User: The target is a DUF2171 domain-containing protein from Moraxellaceae, and the binder is an antibody Fv.

Target sequence: MDLAEQLAVFAEKGNQQRIHLTDGRTLQGWIMEIREDDLLMSTGFSEKQGKDDWIPFTSIHLDQLQYWDTQQSLWAPFTIDPQ

Starting design: VH: EVQLVESGGGLVQPGGSLRLSCAASGFLMRFYFMNWVRQAPGKGLEWVGEIRNRRHSYTTHYAESVKGRFTISRDDSKNSLYLQMNSLKTEDTAVYYCARRHAGSGFGRAWTRGLDPWGQGTTVTVSS VL: DIVMTQTPLSLSVTPGQPASISCKSSQSLVDSYGGTFLNWVLQKPGQSPQRLIYEVQNRSSGVPDRFSGSGSGTDFTLKISRVEAEDVGVYYCMQNLGLITFGQGTKLEIK

The predicted pose of the binder on its target:
Amino acid sequence: MDLAEQLAVFAEKGNQQRIHLTDGRTLQGWIMEIREDDLLMSTGFSEKQGKDDWIPFTSIHLDQLQYWDTQQSLWAPFTIDPQ
Amino acid sequence: EVQLVESGGGLVQPGGSLRLSCAASGFLMRFYFMNWVRQAPGKGLEWVGEIRNRRHSYTTHYAESVKGRFTISRDDSKNSLYLQMNSLKTEDTAVYYCARRHAGSGFGRAWTRGLDPWGQGTTVTVSS
Amino acid sequence: DIVMTQTPLSLSVTPGQPASISCKSSQSLVDSYGGTFLNWVLQKPGQSPQRLIYEVQNRSSGVPDRFSGSGSGTDFTLKISRVEAEDVGVYYCMQNLGLITFGQGTKLEIK
């Protein structure tokens, strides 16, 4: 399964996703679209201040993907197969 | 740019068959659910059906008015969506649009984004 | 199926005046995670439909801020604060909580 397909699976886990970027930012919200080399993430919630950013896969720490597990009430890790 | 382009419309007699295509560009269709919506002349929008993606087992759903006669399929390697229409009736005369929906497990904000984009439409006329 | 009912079905407005369109669903459009599956679609004359507003109140890219959505549960409203000639067309509410259904449409005309 290629990286974009694995990130699509990640995007469907839980009701929120959390990613950590190589520039040090942590983004929390919803992955809205996935393209071949980037994804659209919606973050920054108040009612009028949500932000949508295109995030290159290369800017994501792929070993630090998390989703909100509503049954356990915790942030659970999601593992990417590096191949 | 994200774009959908329908093709394959035409004139067909009642009882006949027609196959529509929808070509996607600017995004990888495999990550999305895809929909057909039609509009009869002078009428409103009518949802025809949806096909889900591989993660959701390519499950299809249809409006009652077309169930058993229409079949939605997709070929993600070609970034293409199809509508096979059989046993056509005069009331199937419409402009047919394809439209994209975000895939998901039924929760989260991605699911509330509706249908975007829509194609330009292809016209099907079913007439004796 | 979830039935979507729009009122009015036709609306004739003097340029510069406000317009308001109501949409009511036969059941709540809120899921168990608090998302509301109500969208507005505009079809301008001779054009394909386009998404106008998603999740009740969020304008699609390029949609002017004179368009606003509101509502909750089963009752929703689209407002245009000052109608312009380019706003003519048919407005549909749409739900995608269940199998997708549309309202009957509201035709907006300039008088």

Where does the antibody sit?

Reply: It covers the target's N-terminal helix and neighboring strands and loops, a surface mixing acidic and hydrophobic side chains. All structures and binding outcomes here are computed predictions, not laboratory measurements. H: and L: mark the antibody's heavy and light chains, target residues have no prefix, and numbering is sequential along each chain.

User: H:R30 forms salt bridges with D2 and E5, H:R100 pairs with E33, and L:Y54 grazes D52. What does H:R30->S + H:R100->N + L:Y54->F do?

Reply: It is predicted to destabilize the complex, so the start remains the working design. The antibody cannot be placed reliably. Lost charge pairing is a plausible cause, though the mutations are not separated.

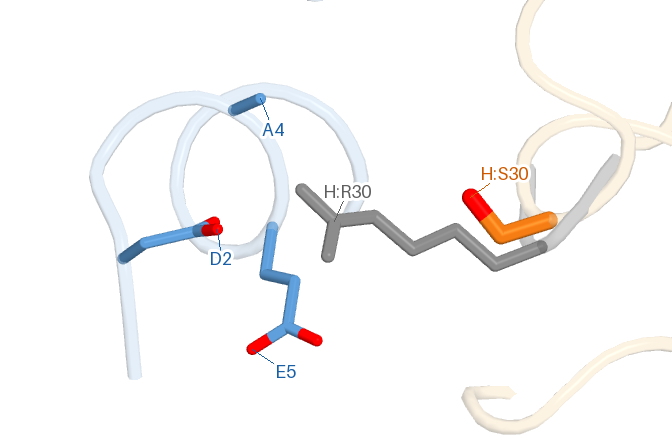
H:R30->S is overlaid on the earlier pose near D2, A4 and E5, with the old side chain gray, the new one orange and target residues blue. These views use one predicted model apiece and draw its polar contacts as dashes; the discussion ignores those that don't recur across predictions.

User: In CDR-H2, H:R55 lies against V9 and forms a salt bridge with E12. What about H:R55->S?

Reply: This is predicted to stabilize the complex and becomes the working design. Serine only brushes V9 and E12, while H:H56 gains a hydrogen bond to E12. A smaller side chain may let its neighbor approach the helix.

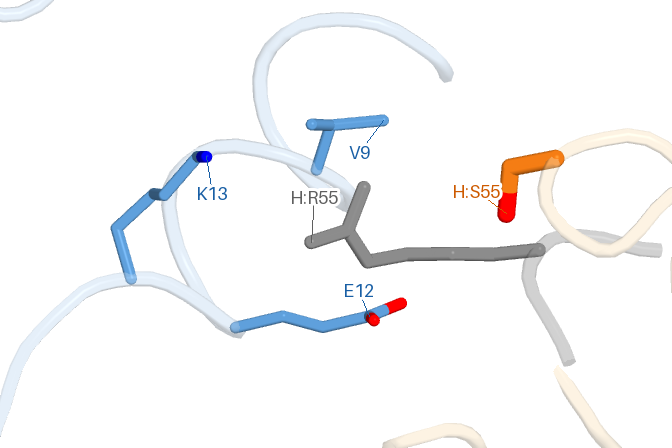
H:R55->S is shown with V9, E12 and K13.

User: H:F31 in CDR-H1 contacts A4, E5, A8, I34 and R35, and H:H56 has that bond to E12. How does H:F31->I + H:H56->R fare?

Reply: The pair is predicted to stabilize the complex and is carried forward. Isoleucine keeps E5, A8 and I34, arginine forms a salt bridge with E12, and H:R54 meets M1. Some contacts disappear, including the bridge from H:R30 to E5. Either a better hydrophobic fit or the new charge could be responsible.

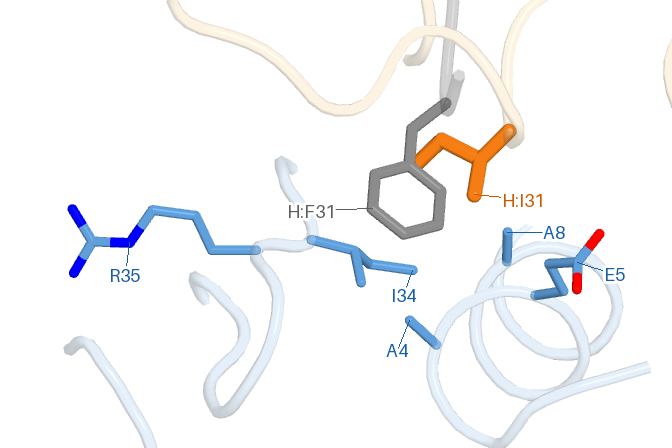
H:F31->I is shown among A4, E5, A8, I34 and R35.

User: H:R52 has no lasting target contact, and H:S55 now rests against M1. What happens with H:R52->K + H:S55->G?

Reply: The design is predicted to destabilize the complex and is set aside. Lysine also stays unengaged, and glycine only skims M1 and V9, although H:I31 gains A4. Glycine may loosen the loop.

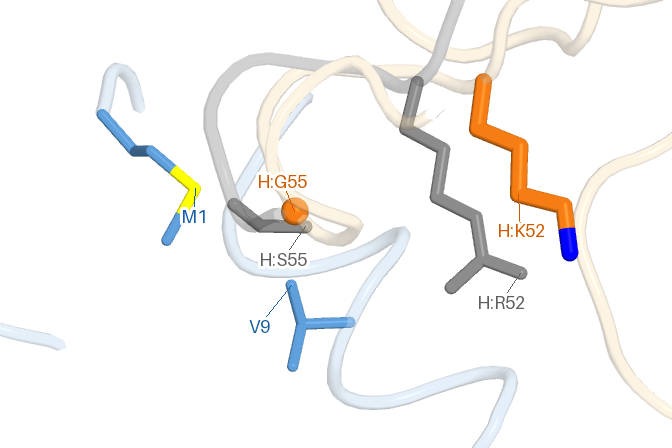
H:R52->K + H:S55->G appears with M1 and V9.

User: H:I31 sits against E5, A8 and I34, while H:G106 in CDR-H3 has no regular partner. And H:I31->R + H:G106->M?

Reply: Together they are predicted to destabilize the complex greatly, leaving no dependable pose. A long, charged side chain probably suits the A8 and I34 patch poorly, but the methionine could contribute.

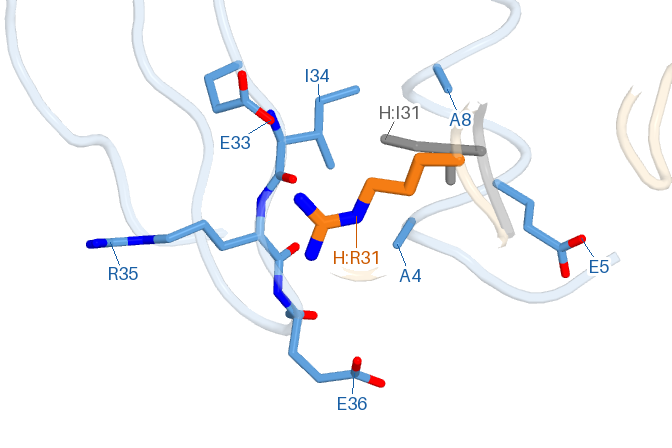
H:I31->R is overlaid on the earlier pose near E5, A8 and I34.

User: H:R56 pairs with E12. What does H:R56->K change?

Reply: It is predicted to leave stability about the same, and the working design keeps arginine. The pose shifts and lysine makes no persistent contact. H:I31 loses I34 and H:W111 loses E12, while H:R54 gains E5. The salt bridge at this position thus seems dispensable.

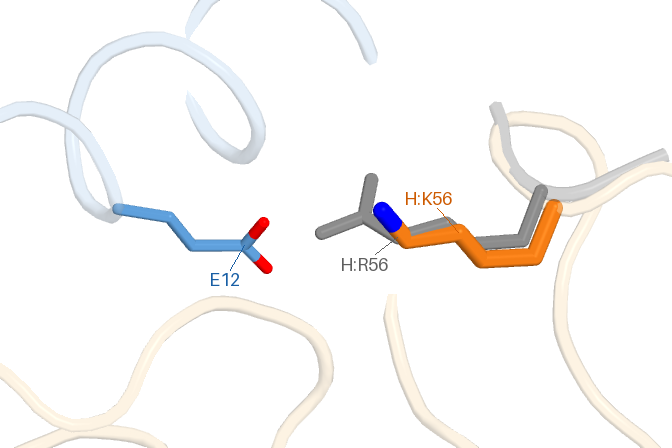
H:R56->K is shown beside E12.

User: H:L28 in CDR-H1 lies along R35 and E36. What about H:L28->R?

Reply: That is predicted to destabilize the complex severely. No trustworthy pose emerges, but arginine may give up leucine's nonpolar packing while bringing a positive charge near R35.

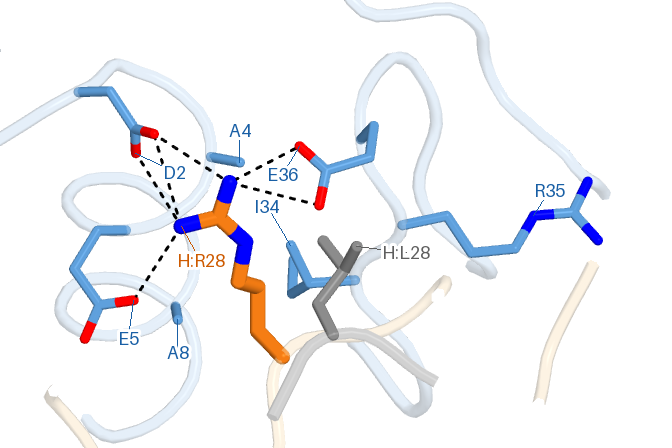
H:L28->R is shown with I34, R35, E36 and nearby helix residues.

User: Returning to H:I31, against E5, A8 and I34, how does H:I31->H do?

Reply: Histidine is predicted to destabilize the complex greatly, and the binding geometry becomes uncertain. This single mutation suggests that the patch disfavors a polar side chain, consistent with the arginine design.

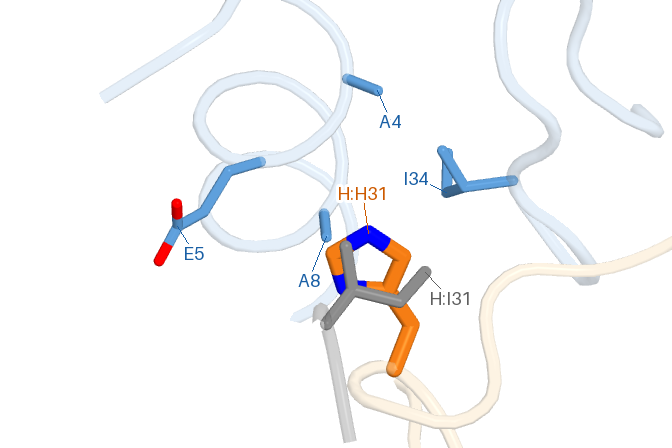
H:I31->H appears among A4, E5, A8 and I34.

User: What does H:S55->G do alone, replacing the serine that touches M1?

Reply: It is predicted to destabilize the complex sharply. Glycine again barely reaches M1 and V9, so serine may supply useful contact and backbone restraint without arginine's bulk. The contacts do not clearly explain why the loss is milder alongside H:R52->K.

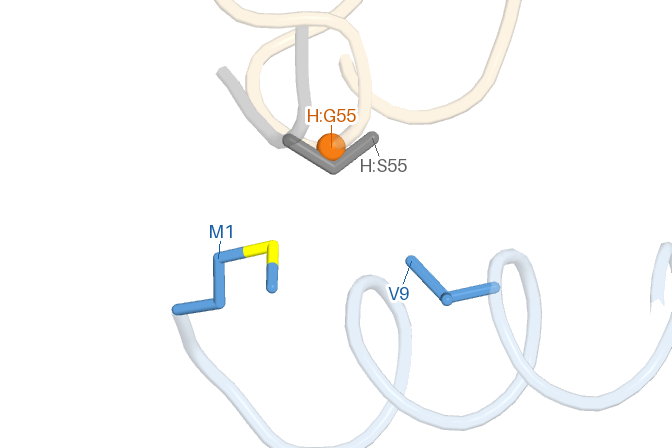
H:S55->G is shown with M1 and V9.

User: H:R30 now bridges to D2 and E36 and leans on E5, H:S55 touches M1, and H:G108 grazes W30. What about H:R30->Y + H:S55->F + H:G108->V?

Reply: This combination is predicted to destabilize the complex greatly, with no reliable placement. Lost salt bridges, crowding near M1 or a restricted CDR-H3 backbone could each be involved.

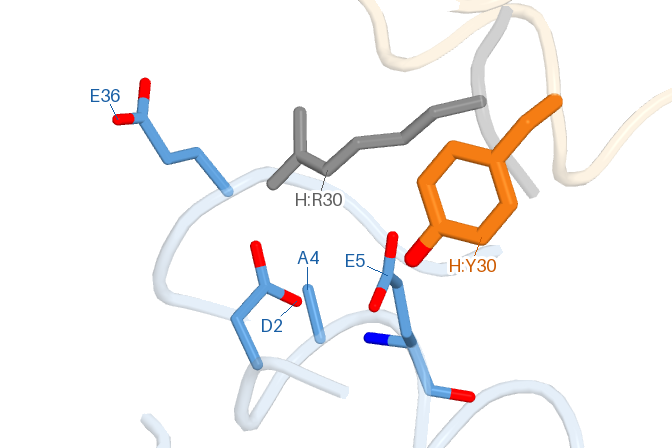
H:R30->Y is shown near D2, A4, E5 and E36.

User: With H:S55 on M1 and H:R56 paired with E12, what follows from H:S55->N + H:R56->I?

Reply: These mutations are predicted to destabilize the complex severely, and the new contacts cannot be read with confidence. Asparagine may fit serine's space poorly, or isoleucine may be an unsuitable neighbor for the charged E12.

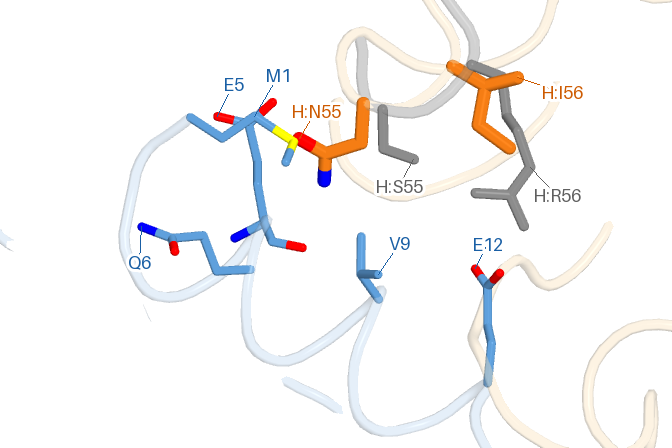
H:S55->N + H:R56->I is overlaid on the earlier pose near M1, V9 and E12.

User: H:L28 contacts R35 and E36, while H:S105 has no consistent partner. How about H:L28->I + H:S105->E?

Reply: The pair is predicted to destabilize the complex. Isoleucine retains R35 and E36, glutamate brushes E12, and H:H102 gains a hydrogen bond to E33. Repulsion between the glutamates is plausible, though isoleucine's different branching may also matter.

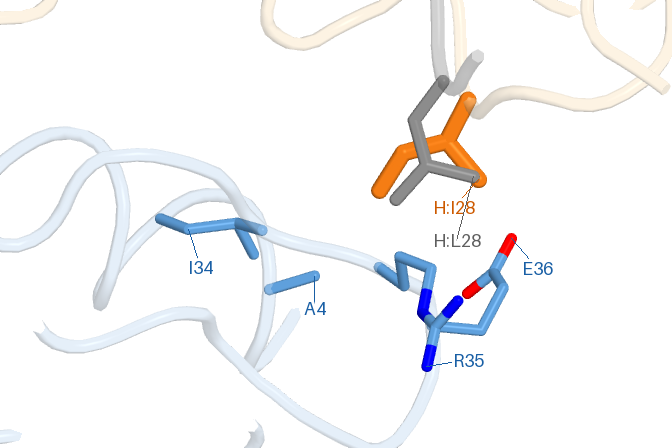
H:L28->I appears with A4, I34, R35 and E36.

User: H:G106, H:R109 and L:Y33 all lack steady contacts in the working design. What does H:G106->M + H:R109->Y + L:Y33->F do?

Reply: It is predicted to destabilize the complex. In a shifted pose, tyrosine meets W30 while the other new side chains stay unengaged. H:S105 bonds to the E12 backbone and H:F107 reaches G14, but H:W111 loses E12. The rearrangement may cost more than the added contacts return.

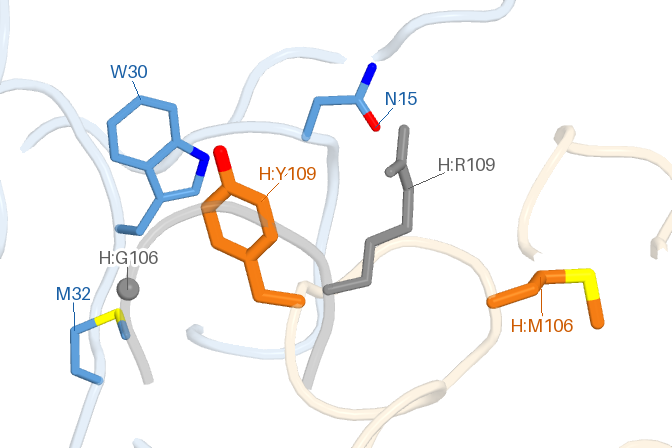
H:G106->M + H:R109->Y is shown with N15, W30 and M32.

User: H:F107 in CDR-H3 rests on W30. What about H:F107->R?

Reply: Arginine is predicted to stabilize the complex and joins the working design. It only grazes E12 and G14, so direct contacts explain little. Longer-range attraction to this acidic target is one possibility.

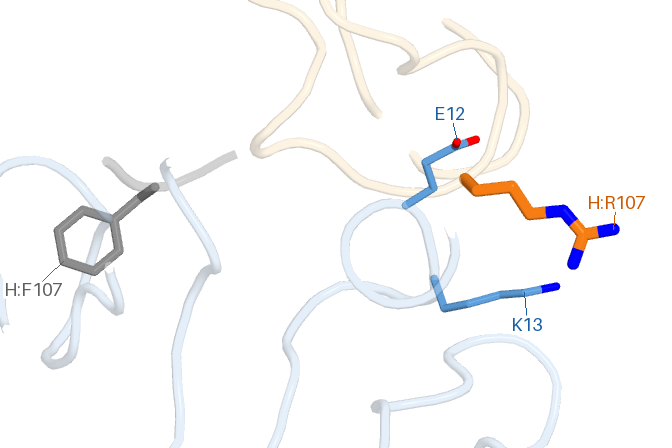
H:F107->R is shown near E12 and K13, with the old binder overlaid on the new pose.

User: H:I31 still touches E5, A8 and I34. How does H:I31->V compare?

Reply: Valine is predicted to destabilize the complex, so isoleucine stays. It keeps E5 and A8 but loses I34, and is probably too short to span the patch.

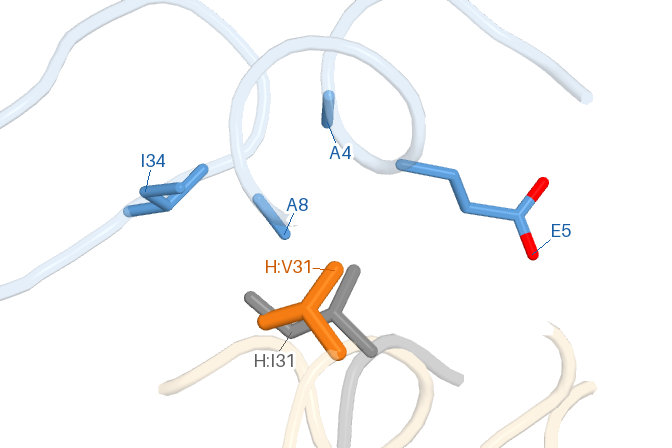
H:I31->V is shown among A4, E5, A8 and I34.

User: And H:L28->S, where leucine lies against R35 and E36?

Reply: Serine is predicted to destabilize the complex greatly, leaving the pose unresolved. Taken with the arginine result, this suggests a need for nonpolar bulk against the carbon portions of those target side chains.

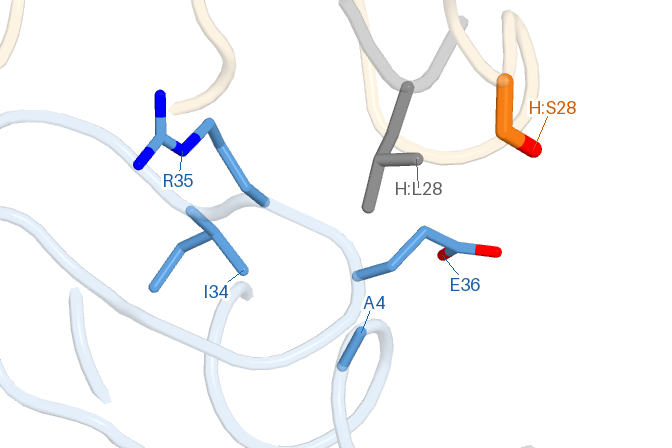
H:L28->S appears with A4, I34, R35 and E36.

User: H:Y32 hydrogen bonds to E33, H:R56 pairs with E12, and L:F37 in CDR-L1 has no lasting contact. What does H:Y32->T + H:R56->H + L:F37->Y do?

Reply: It is predicted to stabilize the complex and becomes the working design. Histidine hydrogen bonds to E12, while neither threonine nor the new tyrosine holds a target contact. The pose shifts: H:H102 bonds to E33, and H:S105 meets W30 and forms a backbone-to-backbone hydrogen bond with the target's I31. The gain may come from reseating CDR-H3, but no single mutation can be credited.

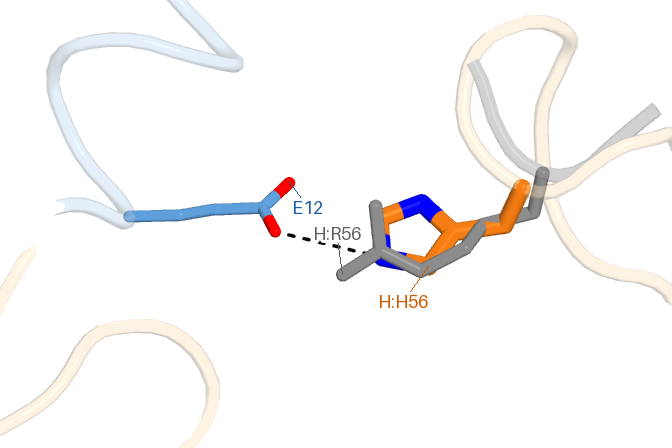
H:R56->H is shown beside E12.

User: Which design is best overall?

Reply: That last one. Relative to the start it carries H:F31->I + H:Y32->T + H:R55->S + H:F107->R + L:F37->Y, a set predicted to stabilize the complex greatly.

Final design: VH: EVQLVESGGGLVQPGGSLRLSCAASGFLMRITFMNWVRQAPGKGLEWVGEIRNRSHSYTTHYAESVKGRFTISRDDSKNSLYLQMNSLKTEDTAVYYCARRHAGSGRGRAWTRGLDPWGQGTTVTVSS VL: DIVMTQTPLSLSVTPGQPASISCKSSQSLVDSYGGTYLNWVLQKPGQSPQRLIYEVQNRSSGVPDRFSGSGSGTDFTLKISRVEAEDVGVYYCMQNLGLITFGQGTKLEIK

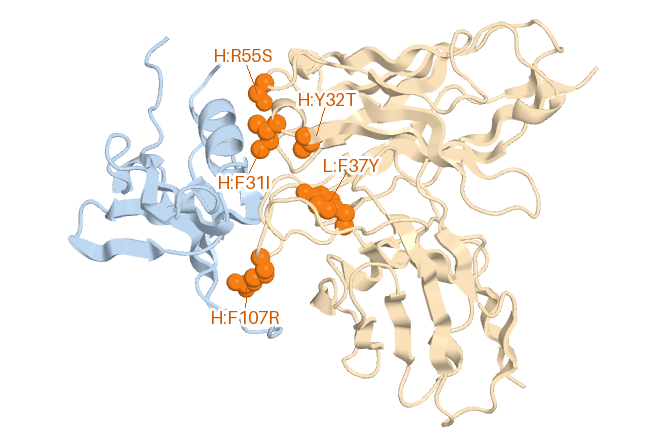
The whole final complex shows the target in pale blue and the binder in pale orange, with side chains that differ from the start as orange spheres.

User: What does this target want from a binder?

Reply: The predictions favor well-fitted hydrophobic side chains in CDR-H1, with H:L28 against R35 and H:I31 spanning E5, A8 and I34. Around them, arginines meet acidic residues: H:R30 with D2 and E36, H:R54 with E5, and H:R100 with E33. CDR-H2 does best with a small serine at H:55, beside M1, and accepts histidine, arginine or lysine at H:56.

CDR-H3 supplies packing and hydrogen bonds in the final model. H:H102 engages E33, H:S105 and H:R107 lie against W30, H:R113 holds M32, and H:R109, H:A110 and H:W111 gather around E12. The light chain adds less, including a salt bridge from L:D65 to K48. Most of these contacts are not tested individually.

The predictions disfavor polar or shorter side chains at H:28 and H:31, and glycine at H:55. Combined mutations also caution, less firmly, against removing H:R30 or H:R100 or placing an acid near E12. Positive charge appears to suit this surface, provided it does not replace the hydrophobic contacts of CDR-H1.